# Fitting a minibinder to an ArsR-type protein from Winkia

The target is a Winkia protein containing an ArsR-type helix-turn-helix domain, and the sequence used here may be only one domain of it. The site is a mainly helical surface with neighboring loop and strand residues.

Target sequence: MVASSNAQAECDADKPRFELLRATLPAEDEIQQIAQIMRLFGDPARLRLLLVLLEVDEMCVGDLAQLAQMNESATSHALRLLRAHHVVAVRREGRMAYYRIIDTHVKASLQLTLDHVRHETN

Starting binder, a 93-residue minibinder: PEELFERGRELVRALVEGELTREEFAEAMRDLVDELVENDIPFRKLRISVVEFMDENRPEFEEIASPEELDEIWDFADDLFDELEELDRARRQ

Structure prediction before any mutation:
């Protein structure tokens, strides 16, 4: 006679696998950091600036504002937040400030997302 | 760590209001970095909290200082924060 206890045994057998999976999952602090990064990219104004910088090596705030069709104050605010996250860096030359993307993972993610969007529209 | 982040935000407000000189602000922020290290909190987390605070409160700060004065304060703070992040990184090695 085949007992119905096979379902009970499979539930118990999953507990060791469950603990192994838990050990490999991100810590709560890592989850919060990932969420913060995703929110950083979820703003169209910041995204416009990043996409411009993805195409060029460096650009000053004035030219960034012009290309992104943003005023300079809004551009500076967006860049300040990206700088705090170490996504961009500034190089100063006289009165001019030049920004570039320095986070290679952000660059790759932006490019991949852009490629994805372009593929879906083709 | 919220108490430390609140102190950072209060330091920025005091700088904008003229209650702290740039040198006093820099010294206070360096002391705050020491406390962050002691509590194993990366300076970057404080920096993000402070920069968000600056952005959220910009309309109020513009009633206190001209846009030109604020830009100079923010440029100083951003450069200081870059230096503090280097200090934080060095102390964790």
């Amino acid at each position: 006679m085949v007992a119905s206890s096979n379902a009970q045994a499979e539930c118990d057998a999953d507990k060791p696998r469950f603990e192994l999976l838990r050990a490999t999952l991100p810590a709560e602090d890592e989850i919060q950091q990932i969420a913060q990064i995703m929110r950083l990219f979820g703003d169209p104004a910041r995204l416009r600036l990043l996409l411009v910088l993805l195409e060029v090596d460096e650009m000053c705030v004035g030219d960034l504002a012009q290309l992104a069709q943003m005023n300079e104050s809004a551009t500076s605010h967006a860049l300040r937040l990206l700088r705090a996250h170490h996504v961009v860096a500034v190089r100063r030359e006289g009165r001019m400030a030049y920004y570039r993307i320095i986070d290679t993972h952000v660059k790759a993610s932006l490019q991949l997302t852009l490629d994805h969007v372009r593929h879906e529209t083709n | 760590p919220e108490e430390l982040f609140e102190r950072g935000r209060e330091l920025v407000r005091a700088l904008v209001e003229g209650e702290l000189t740039r040198e006093e602000f820099a010294e206070a922020m360096r002391d705050l970095v020491d406390e962050l290290v002691e509590n194993d909190i990366p300076f970057r987390k404080l920096r993000i909290s402070v920069v968000e605070f600056m952005d959220e409160n910009r309309p109020e700060f513009e009633e206190i200082a001209s846009p030109e004065e604020l830009d100079e304060i923010w440029d100083f703070a951003d450069d200081l924060f870059d230096e503090l992040e280097e200090l934080d990184r060095a102390r964790r090695q």

The binder's helices 3 and 4 face the site, chiefly the target stretch from His77 to His86. Every complex described here is a computer model, and every binding outcome is a prediction drawn from such models, not a measurement. In each round, a script mutates the best binder so far, called the incumbent, and the two are compared.

## Around target Arg83, Ala84 and His86

Binder Arg47, on helix 3, rests against target Ala84, near the like charge of target Arg83. Could Arg47 to Gln give the binder a tighter hold? No, the predicted hold stays similar, and the starting design remains the incumbent. Gln keeps the Ala84 contact and removes the charge pairing, but binder Glu85 loses its hydrogen bond to target His86, perhaps offsetting any relief.

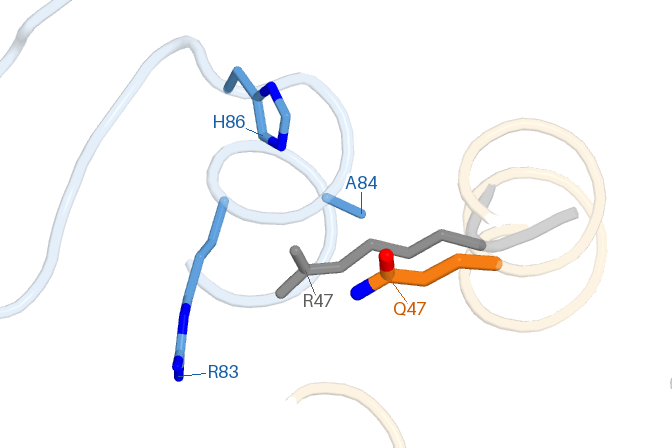
Arg47 to Gln beside target Arg83, Ala84 and His86, with the old side chain gray, the new one orange and target residues blue. Here and below, any dashes link polar atoms that lie close in one sampled model; the discussion ignores those that don't recur across predictions.

With Arg47 to His, at that same spot against target Ala84, does the design bind better or worse than the incumbent? Neither; predicted binding looks about equal. His also keeps that contact, while binder Val51 loses its own touch on Ala84. The nearby like charges seem to cost little.

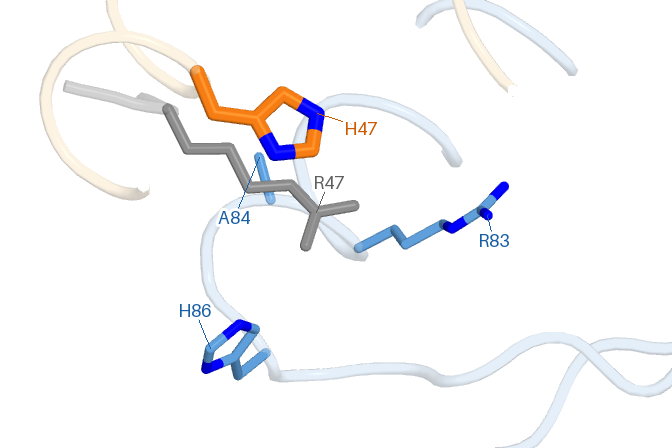
Arg47 to His near target Arg83, Ala84 and His86.

Binder Arg44, on helix 3, hydrogen-bonds to and leans on target His86, while Trp74, on helix 4, lies against target Arg80. Assume Arg44 to Gln and Trp74 to Leu are introduced. Is binding predicted to drop? No, it is predicted to rise, and this becomes the incumbent. Gln44 keeps the His86 contacts and adds a hydrogen bond to the backbone of target Ala84, though binder Val51 slips off that residue. Leu74 still meets Arg80, which gains salt bridges from binder Asp71 and Asp75. The smaller leucine may give those acids room, but either mutation could be responsible.

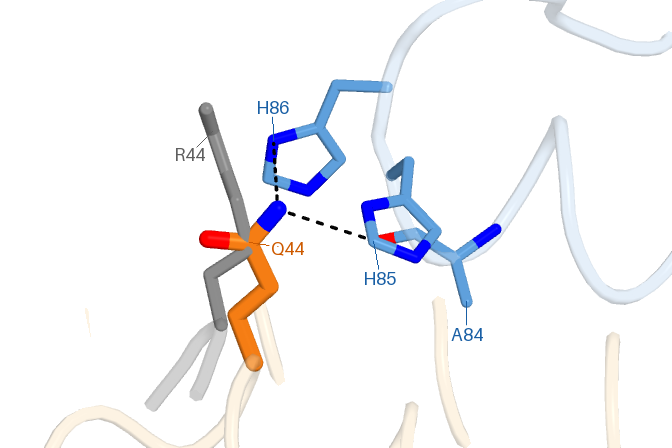
Arg44 to Gln beside target Ala84, His85 and His86.

Binder Asp82, on helix 4, forms a salt bridge with target Arg83. Could Asp82 to Glu tighten the hold? Yes, a tighter hold is predicted, and Glu82 joins the incumbent. The salt bridge gives way to packing against Arg83. Glutamate's extra methylene probably lets it lie along the arginine while keeping a complementary charge nearby.

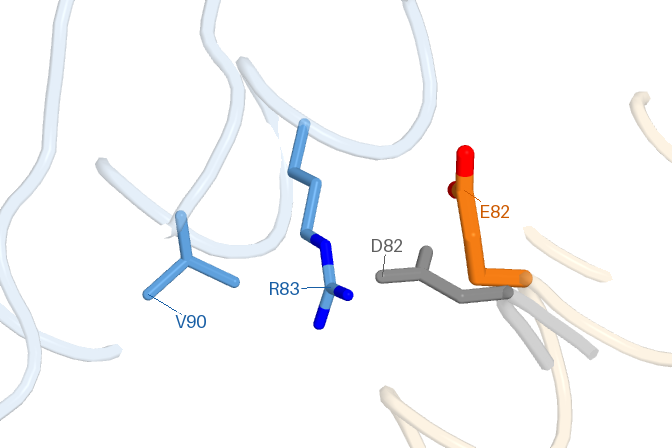
Asp82 to Glu with target Arg83 and Val90.

## Along binder helices 3 and 4

In the incumbent, Arg58 on helix 3 touches target Ser73 and sits near the like charge of target Arg80. Asp78 on helix 4 lies against that arginine and pairs with target Arg83. Do Arg58 to His and Asp78 to Glu leave the design binding better or worse than the incumbent? Worse, by prediction. His58 hydrogen-bonds to target Ser73 and His77 and rests on the latter, while Glu78 keeps the Arg80 contact but loses the salt bridge. That loss may outweigh the new bonds.

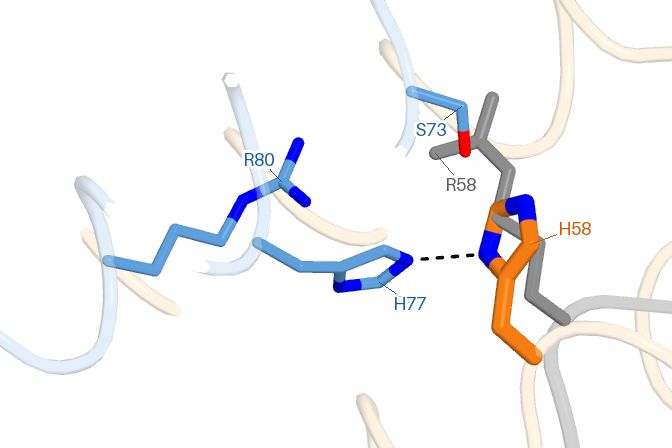
Arg58 to His among target Ser73, His77 and Arg80.

Binder Ser49, on helix 3, has no lasting contact with the target. Assume Ser49 to Ala is introduced. Is binding predicted to drop? No, it is predicted to stay level, and the incumbent stands. Alanine suits a helix, but it does not engage the target either.

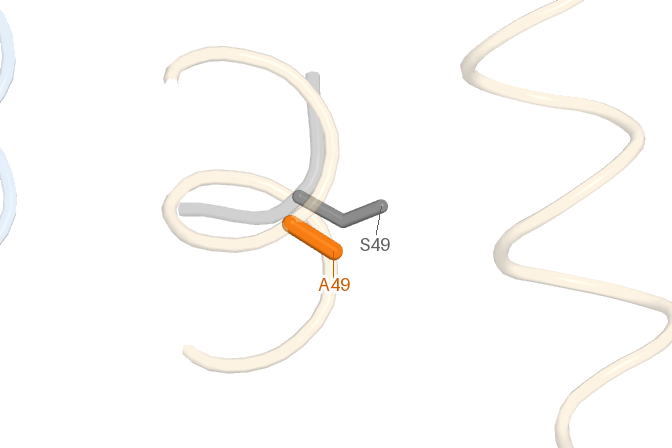
Ser49 to Ala, with no target residue close enough to draw.

Binder Asp55, on helix 3, touches target His77, and Asp75, on helix 4, forms a salt bridge with target Arg80. Could Asp55 to Asn with Asp75 to Trp tighten the hold? No, the predicted hold is far looser, and the binder cannot be placed reliably. Removing two acids opposite an arginine-rich surface while adding a bulky ring is a plausible cause.

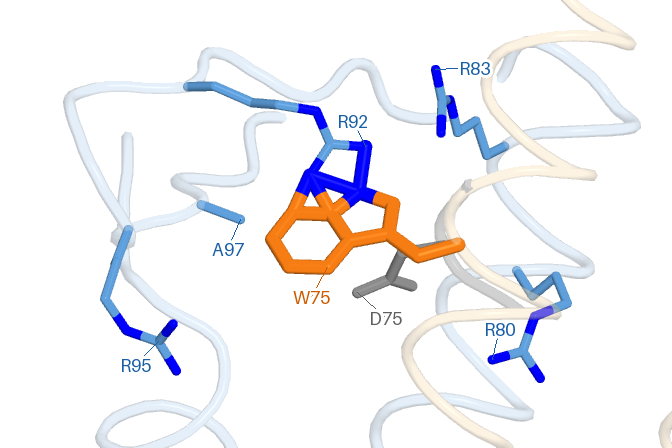
Asp75 to Trp with target Arg80, Arg83, Arg92 and Arg95.

Neither binder Ala65, in a loop, nor Phe81, on helix 4, keeps in touch with the target. After Ala65 to Val and Phe81 to Tyr, does the design bind better or worse than the incumbent? Neither; binding is computed to be about equal. Both new residues stay off the target. Binder Asp71 gains hydrogen bonds to target Ser73 and Arg80, too little apparently to displace the incumbent.

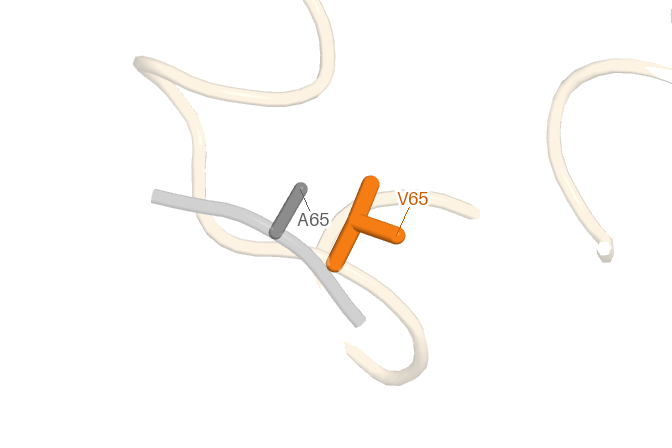
Ala65 to Val, with no target residue within drawing range.

On helix 3, binder Ile48 rests against target His85, and Val51 against target Arg80 and Leu81. Assume Ile48 to Asn and Val51 to Ala are introduced. Is binding predicted to drop? Yes, steeply, and no dependable binding arrangement emerges. Making one residue polar and shrinking the other probably strips away the hydrophobic center of the interface.

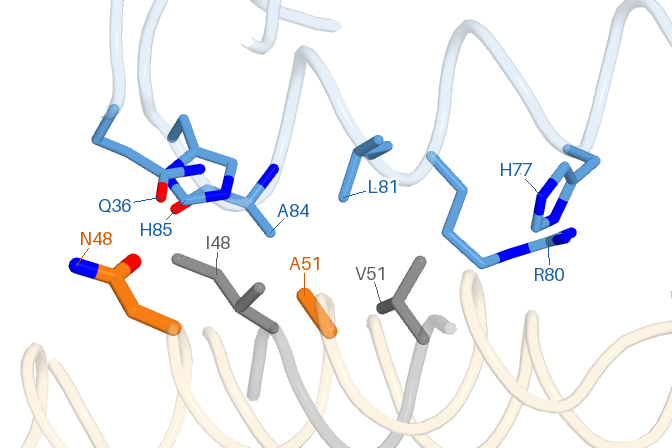
Ile48 to Asn and Val51 to Ala facing target Arg80, Leu81, Ala84 and His85.

## Target Arg80, His85 and His86

On helix 4, binder Asp71 forms a salt bridge with target Arg80, while Glu85 touches and hydrogen-bonds to target His86. Could Asp71 to Asn with Glu85 to Asp tighten the hold? Yes, the predicted hold is tighter, and both enter the incumbent. Asn71 hydrogen-bonds to Arg80, Asp85 keeps the His86 contacts, and binder Arg89 now settles against His86 too. The shorter acid may let the helix close around that histidine, although neither mutation is tested alone.

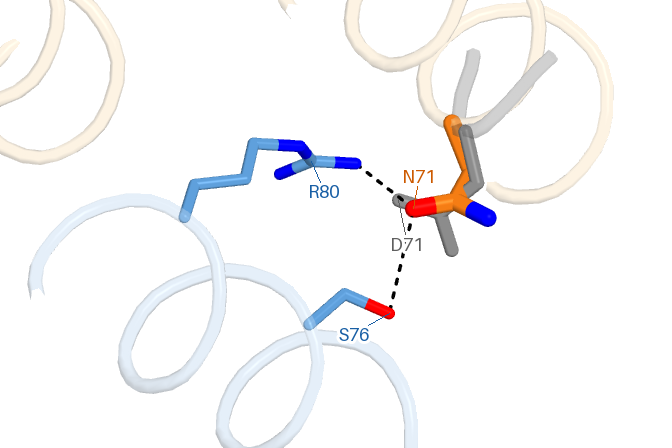
Asp71 to Asn beside target Ser76 and Arg80.

Binder Ile48 now touches target Ala84 and His85, and Arg89, on helix 4, both rests on and hydrogen-bonds to target His86. Do Ile48 to Val and Arg89 to Tyr leave the design binding the target better or worse? Much worse, the models say. Val48 reaches His85 but not Ala84, Tyr89 finds no stable contact, and binder Asp85 stops packing against His86. Thinner contact in both places likely explains the fall.

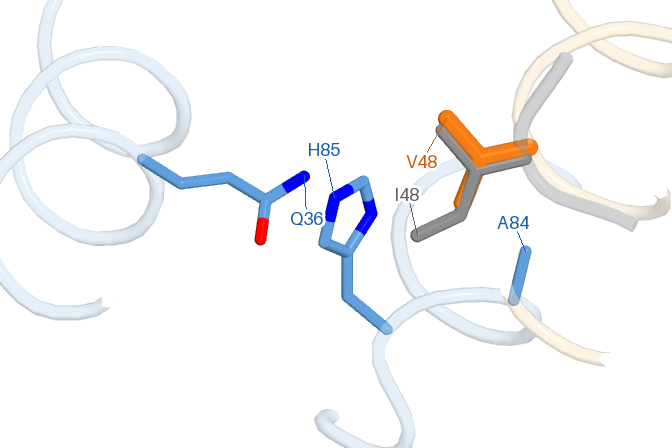
Ile48 to Val near target Gln36, Ala84 and His85.

Binder Phe53, on helix 3, does not hold any contact with the target. Assume Phe53 to Tyr is introduced. Is binding predicted to drop? No, it is predicted to stay level, so the incumbent is kept. The added hydroxyl finds no partner on the target.

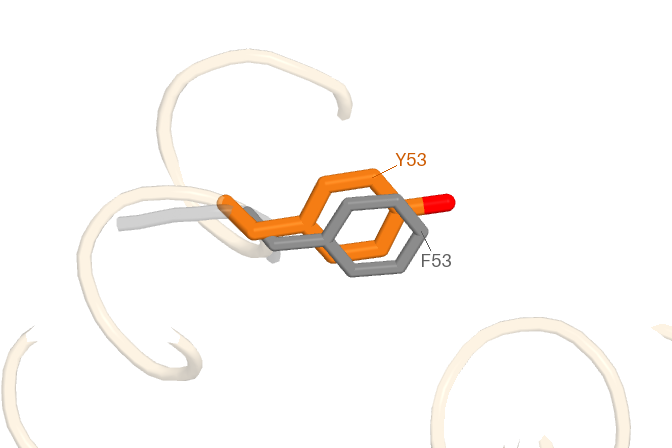
Phe53 to Tyr, with no target residue near enough to show.

Binder Ile48 sits against target Ala84 and His85, while Asp78 touches target Arg80 and pairs with target Arg83. Could Ile48 to Leu with Asp78 to Pro tighten the hold? No, a far looser hold is predicted, with the binder's placement left uncertain. Proline removes the charge and tends to break helices, so it may disrupt helix 4. Leucine's different branching could also contribute.

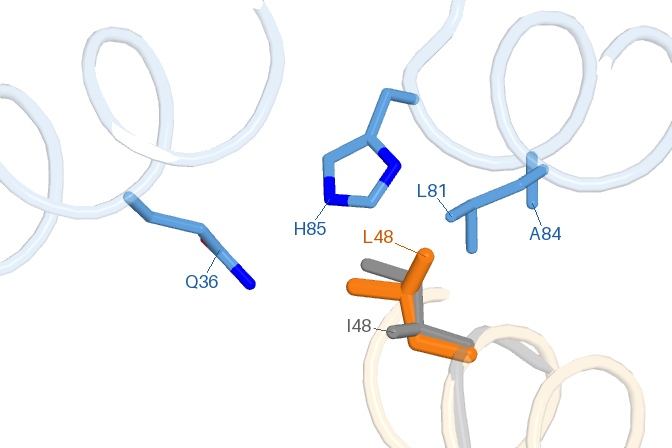
Ile48 to Leu, overlaid on the earlier design's pose, with target Gln36, Leu81, Ala84 and His85.

## From target Ser73 to His86

Binder Asp55 touches and hydrogen-bonds to target His77, and Asp85 does the same with target His86. With Asp55 to Gln and Asp85 to Leu, does the design bind better or worse than the incumbent? Worse, in the prediction. Each still touches its histidine but loses the hydrogen bond. Binder Arg89 also lets go of His86, and Ile48 of target Ala84. Leucine cannot accept a hydrogen bond, so the network around His86 may be unraveling.

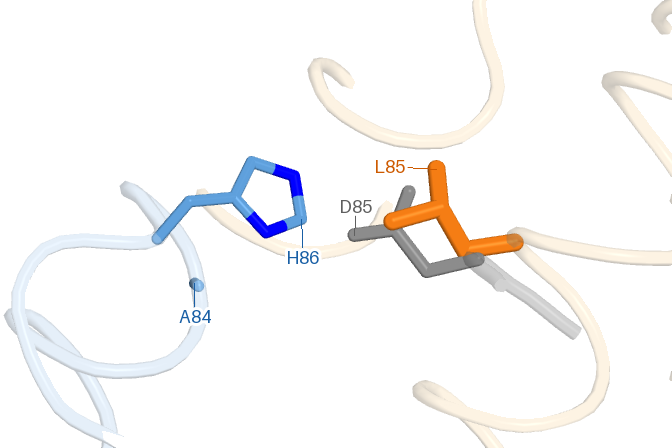
Asp85 to Leu beside target Ala84 and His86.

Binder Arg47 still rests on target Ala84 near Arg83, and Leu74 lies against target Arg80. Assume Arg47 to Lys and Leu74 to Glu are introduced. Is binding predicted to drop? Yes, sharply, and the models settle on no trustworthy complex. An acid beside an arginine sounds attractive, but position 74 may need nonpolar surface, which both Trp and Leu supply. Lysine's share of the loss is unknown.

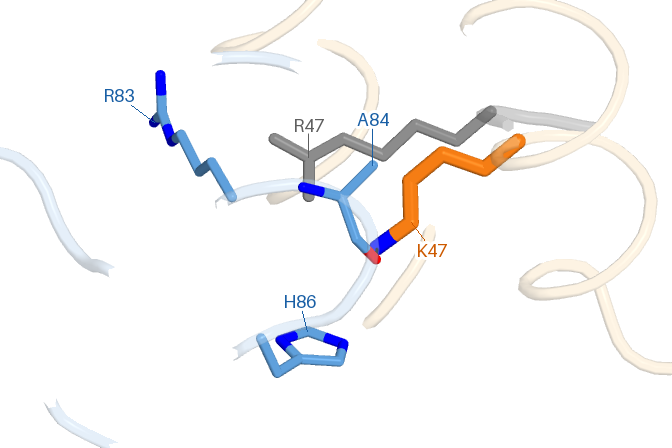
Arg47 to Lys with target Arg83, Ala84 and His86.

Binder Asp78 contacts target Arg80 and Arg83, and Arg89 engages target His86. Could Asp78 to Ala with Arg89 to Gln tighten the hold? No, the predicted hold is looser. Ala78 retains only the Arg80 contact, Gln89 merely grazes His86, and binder Asp85 no longer rests on it. Binder Glu82 trades its packing against Arg83 for a salt bridge, which apparently does not make up the difference.

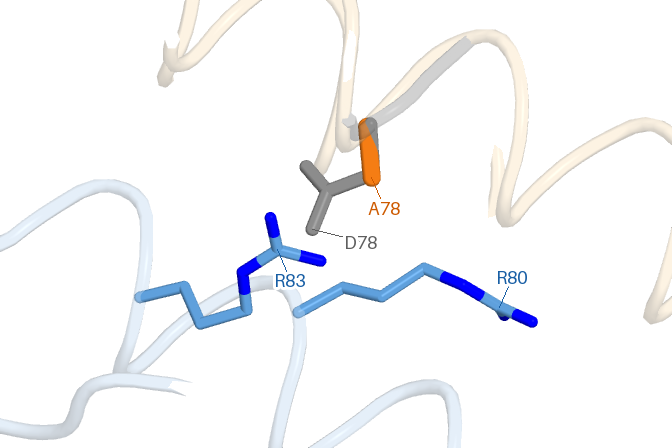
Asp78 to Ala beside target Arg80 and Arg83.

Binder Asp55 leans on target His77 and shares a hydrogen bond with it. Does Asp55 to Met leave the design binding better or worse than the incumbent? Neither; predicted binding looks about equal, and Asp55 stays. Methionine gives up the bond but touches both His77 and target Leu81, while binder Asn71 loses its hydrogen bond to target Arg80. Added nonpolar contact seems to balance the polar losses.

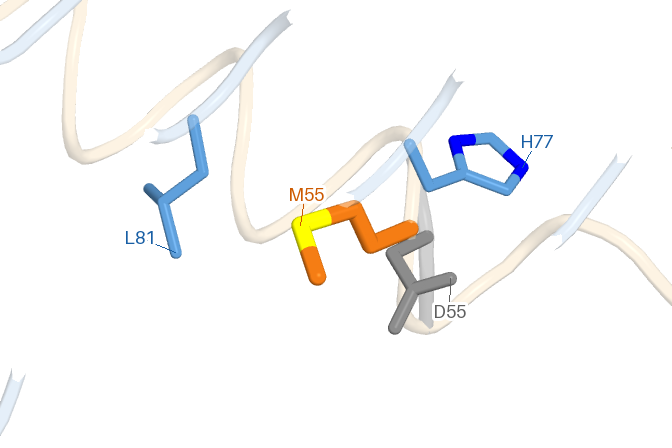
Asp55 to Met facing target His77 and Leu81.

Binder Arg47 touches target Ala84, and Glu82 lies along target Arg83. Assume Arg47 to Lys and Glu82 to Asp are introduced. Is binding predicted to drop? Yes, by a large margin. Lys47 keeps the Ala84 contact, and Asp82 both touches Arg83 and forms a salt bridge with it. Binder Asp78 switches its salt bridge from Arg83 to target Arg80, Val51 regains Ala84, and Asp55 and Asp85 stop packing against their target histidines. The direction fits the earlier preference for Glu82, but the contacts do not clearly explain the size.

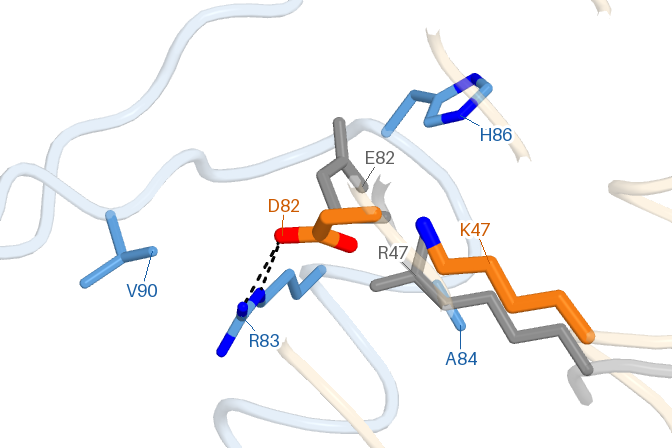
Arg47 to Lys and Glu82 to Asp with target Arg83, Ala84, His86 and Val90.

Binder Arg58 now only brushes target Ser73. Could Arg58 to Ala tighten the hold? Yes, a tighter hold is predicted, and this becomes the incumbent. Ala58 sits against target His77, binder Glu62 gains a hydrogen bond to Ser73, and binder Asp75 meets target Arg92 in a salt bridge. Removing a long, positive side chain probably lets the helices settle closer to this basic surface.

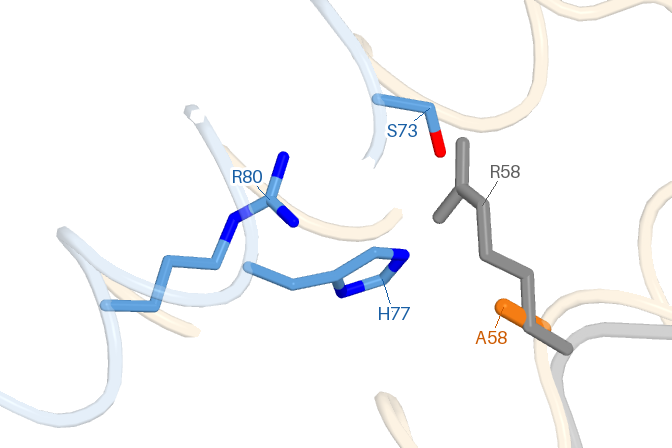
Arg58 to Ala among target Ser73, His77 and Arg80.

## The whole interface

That incumbent is the best design overall, carrying Arg44 to Gln, Arg58 to Ala, Asp71 to Asn, Trp74 to Leu, Asp82 to Glu and Glu85 to Asp. It is predicted to bind far better than the starting design, and its interface is modeled with confidence.

Final binder: PEELFERGRELVRALVEGELTREEFAEAMRDLVDELVENDIPFQKLRISVVEFMDENAPEFEEIASPEELNEILDFADDLFEELDELDRARRQ

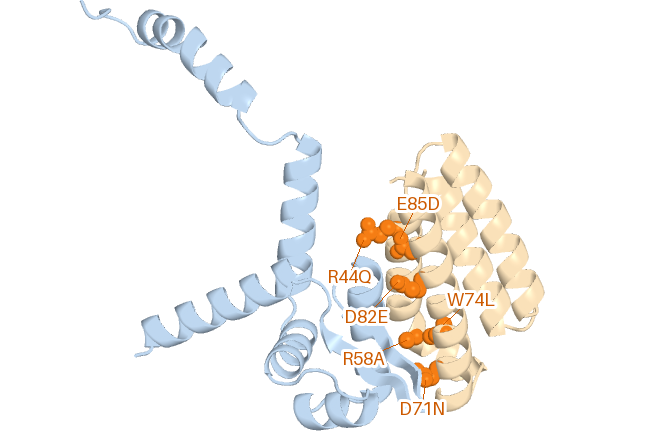
The final complex, with the target pale blue, the binder pale orange and side chains that differ from the start as orange spheres.

The predictions favor a nonpolar center, with binder Ile48 against target Ala84 and His85, Val51 against target Arg80 and Leu81, and Leu74 along Arg80. Around it, they favor binder acids Asp75, Asp78, Asp79 and Glu82 facing target Arg80, Arg83 and Arg92, with Asn71 hydrogen-bonding to target Ser76 and Arg80. Target His86 is best met by the binder's polar Gln44, Asp85 and Arg89. Near target His77, they favor a small residue at binder position 58 and accept Asp or Met at 55.

Binder position 47 tolerates Gln or His, and the changes tried away from the interface make little predicted difference. The models argue against replacing Ile48, Asp78 or Arg89, shrinking Val51, or introducing Lys47, Glu74, Trp75 or Leu85. Each of those warnings comes from paired mutations, so none convicts a single residue.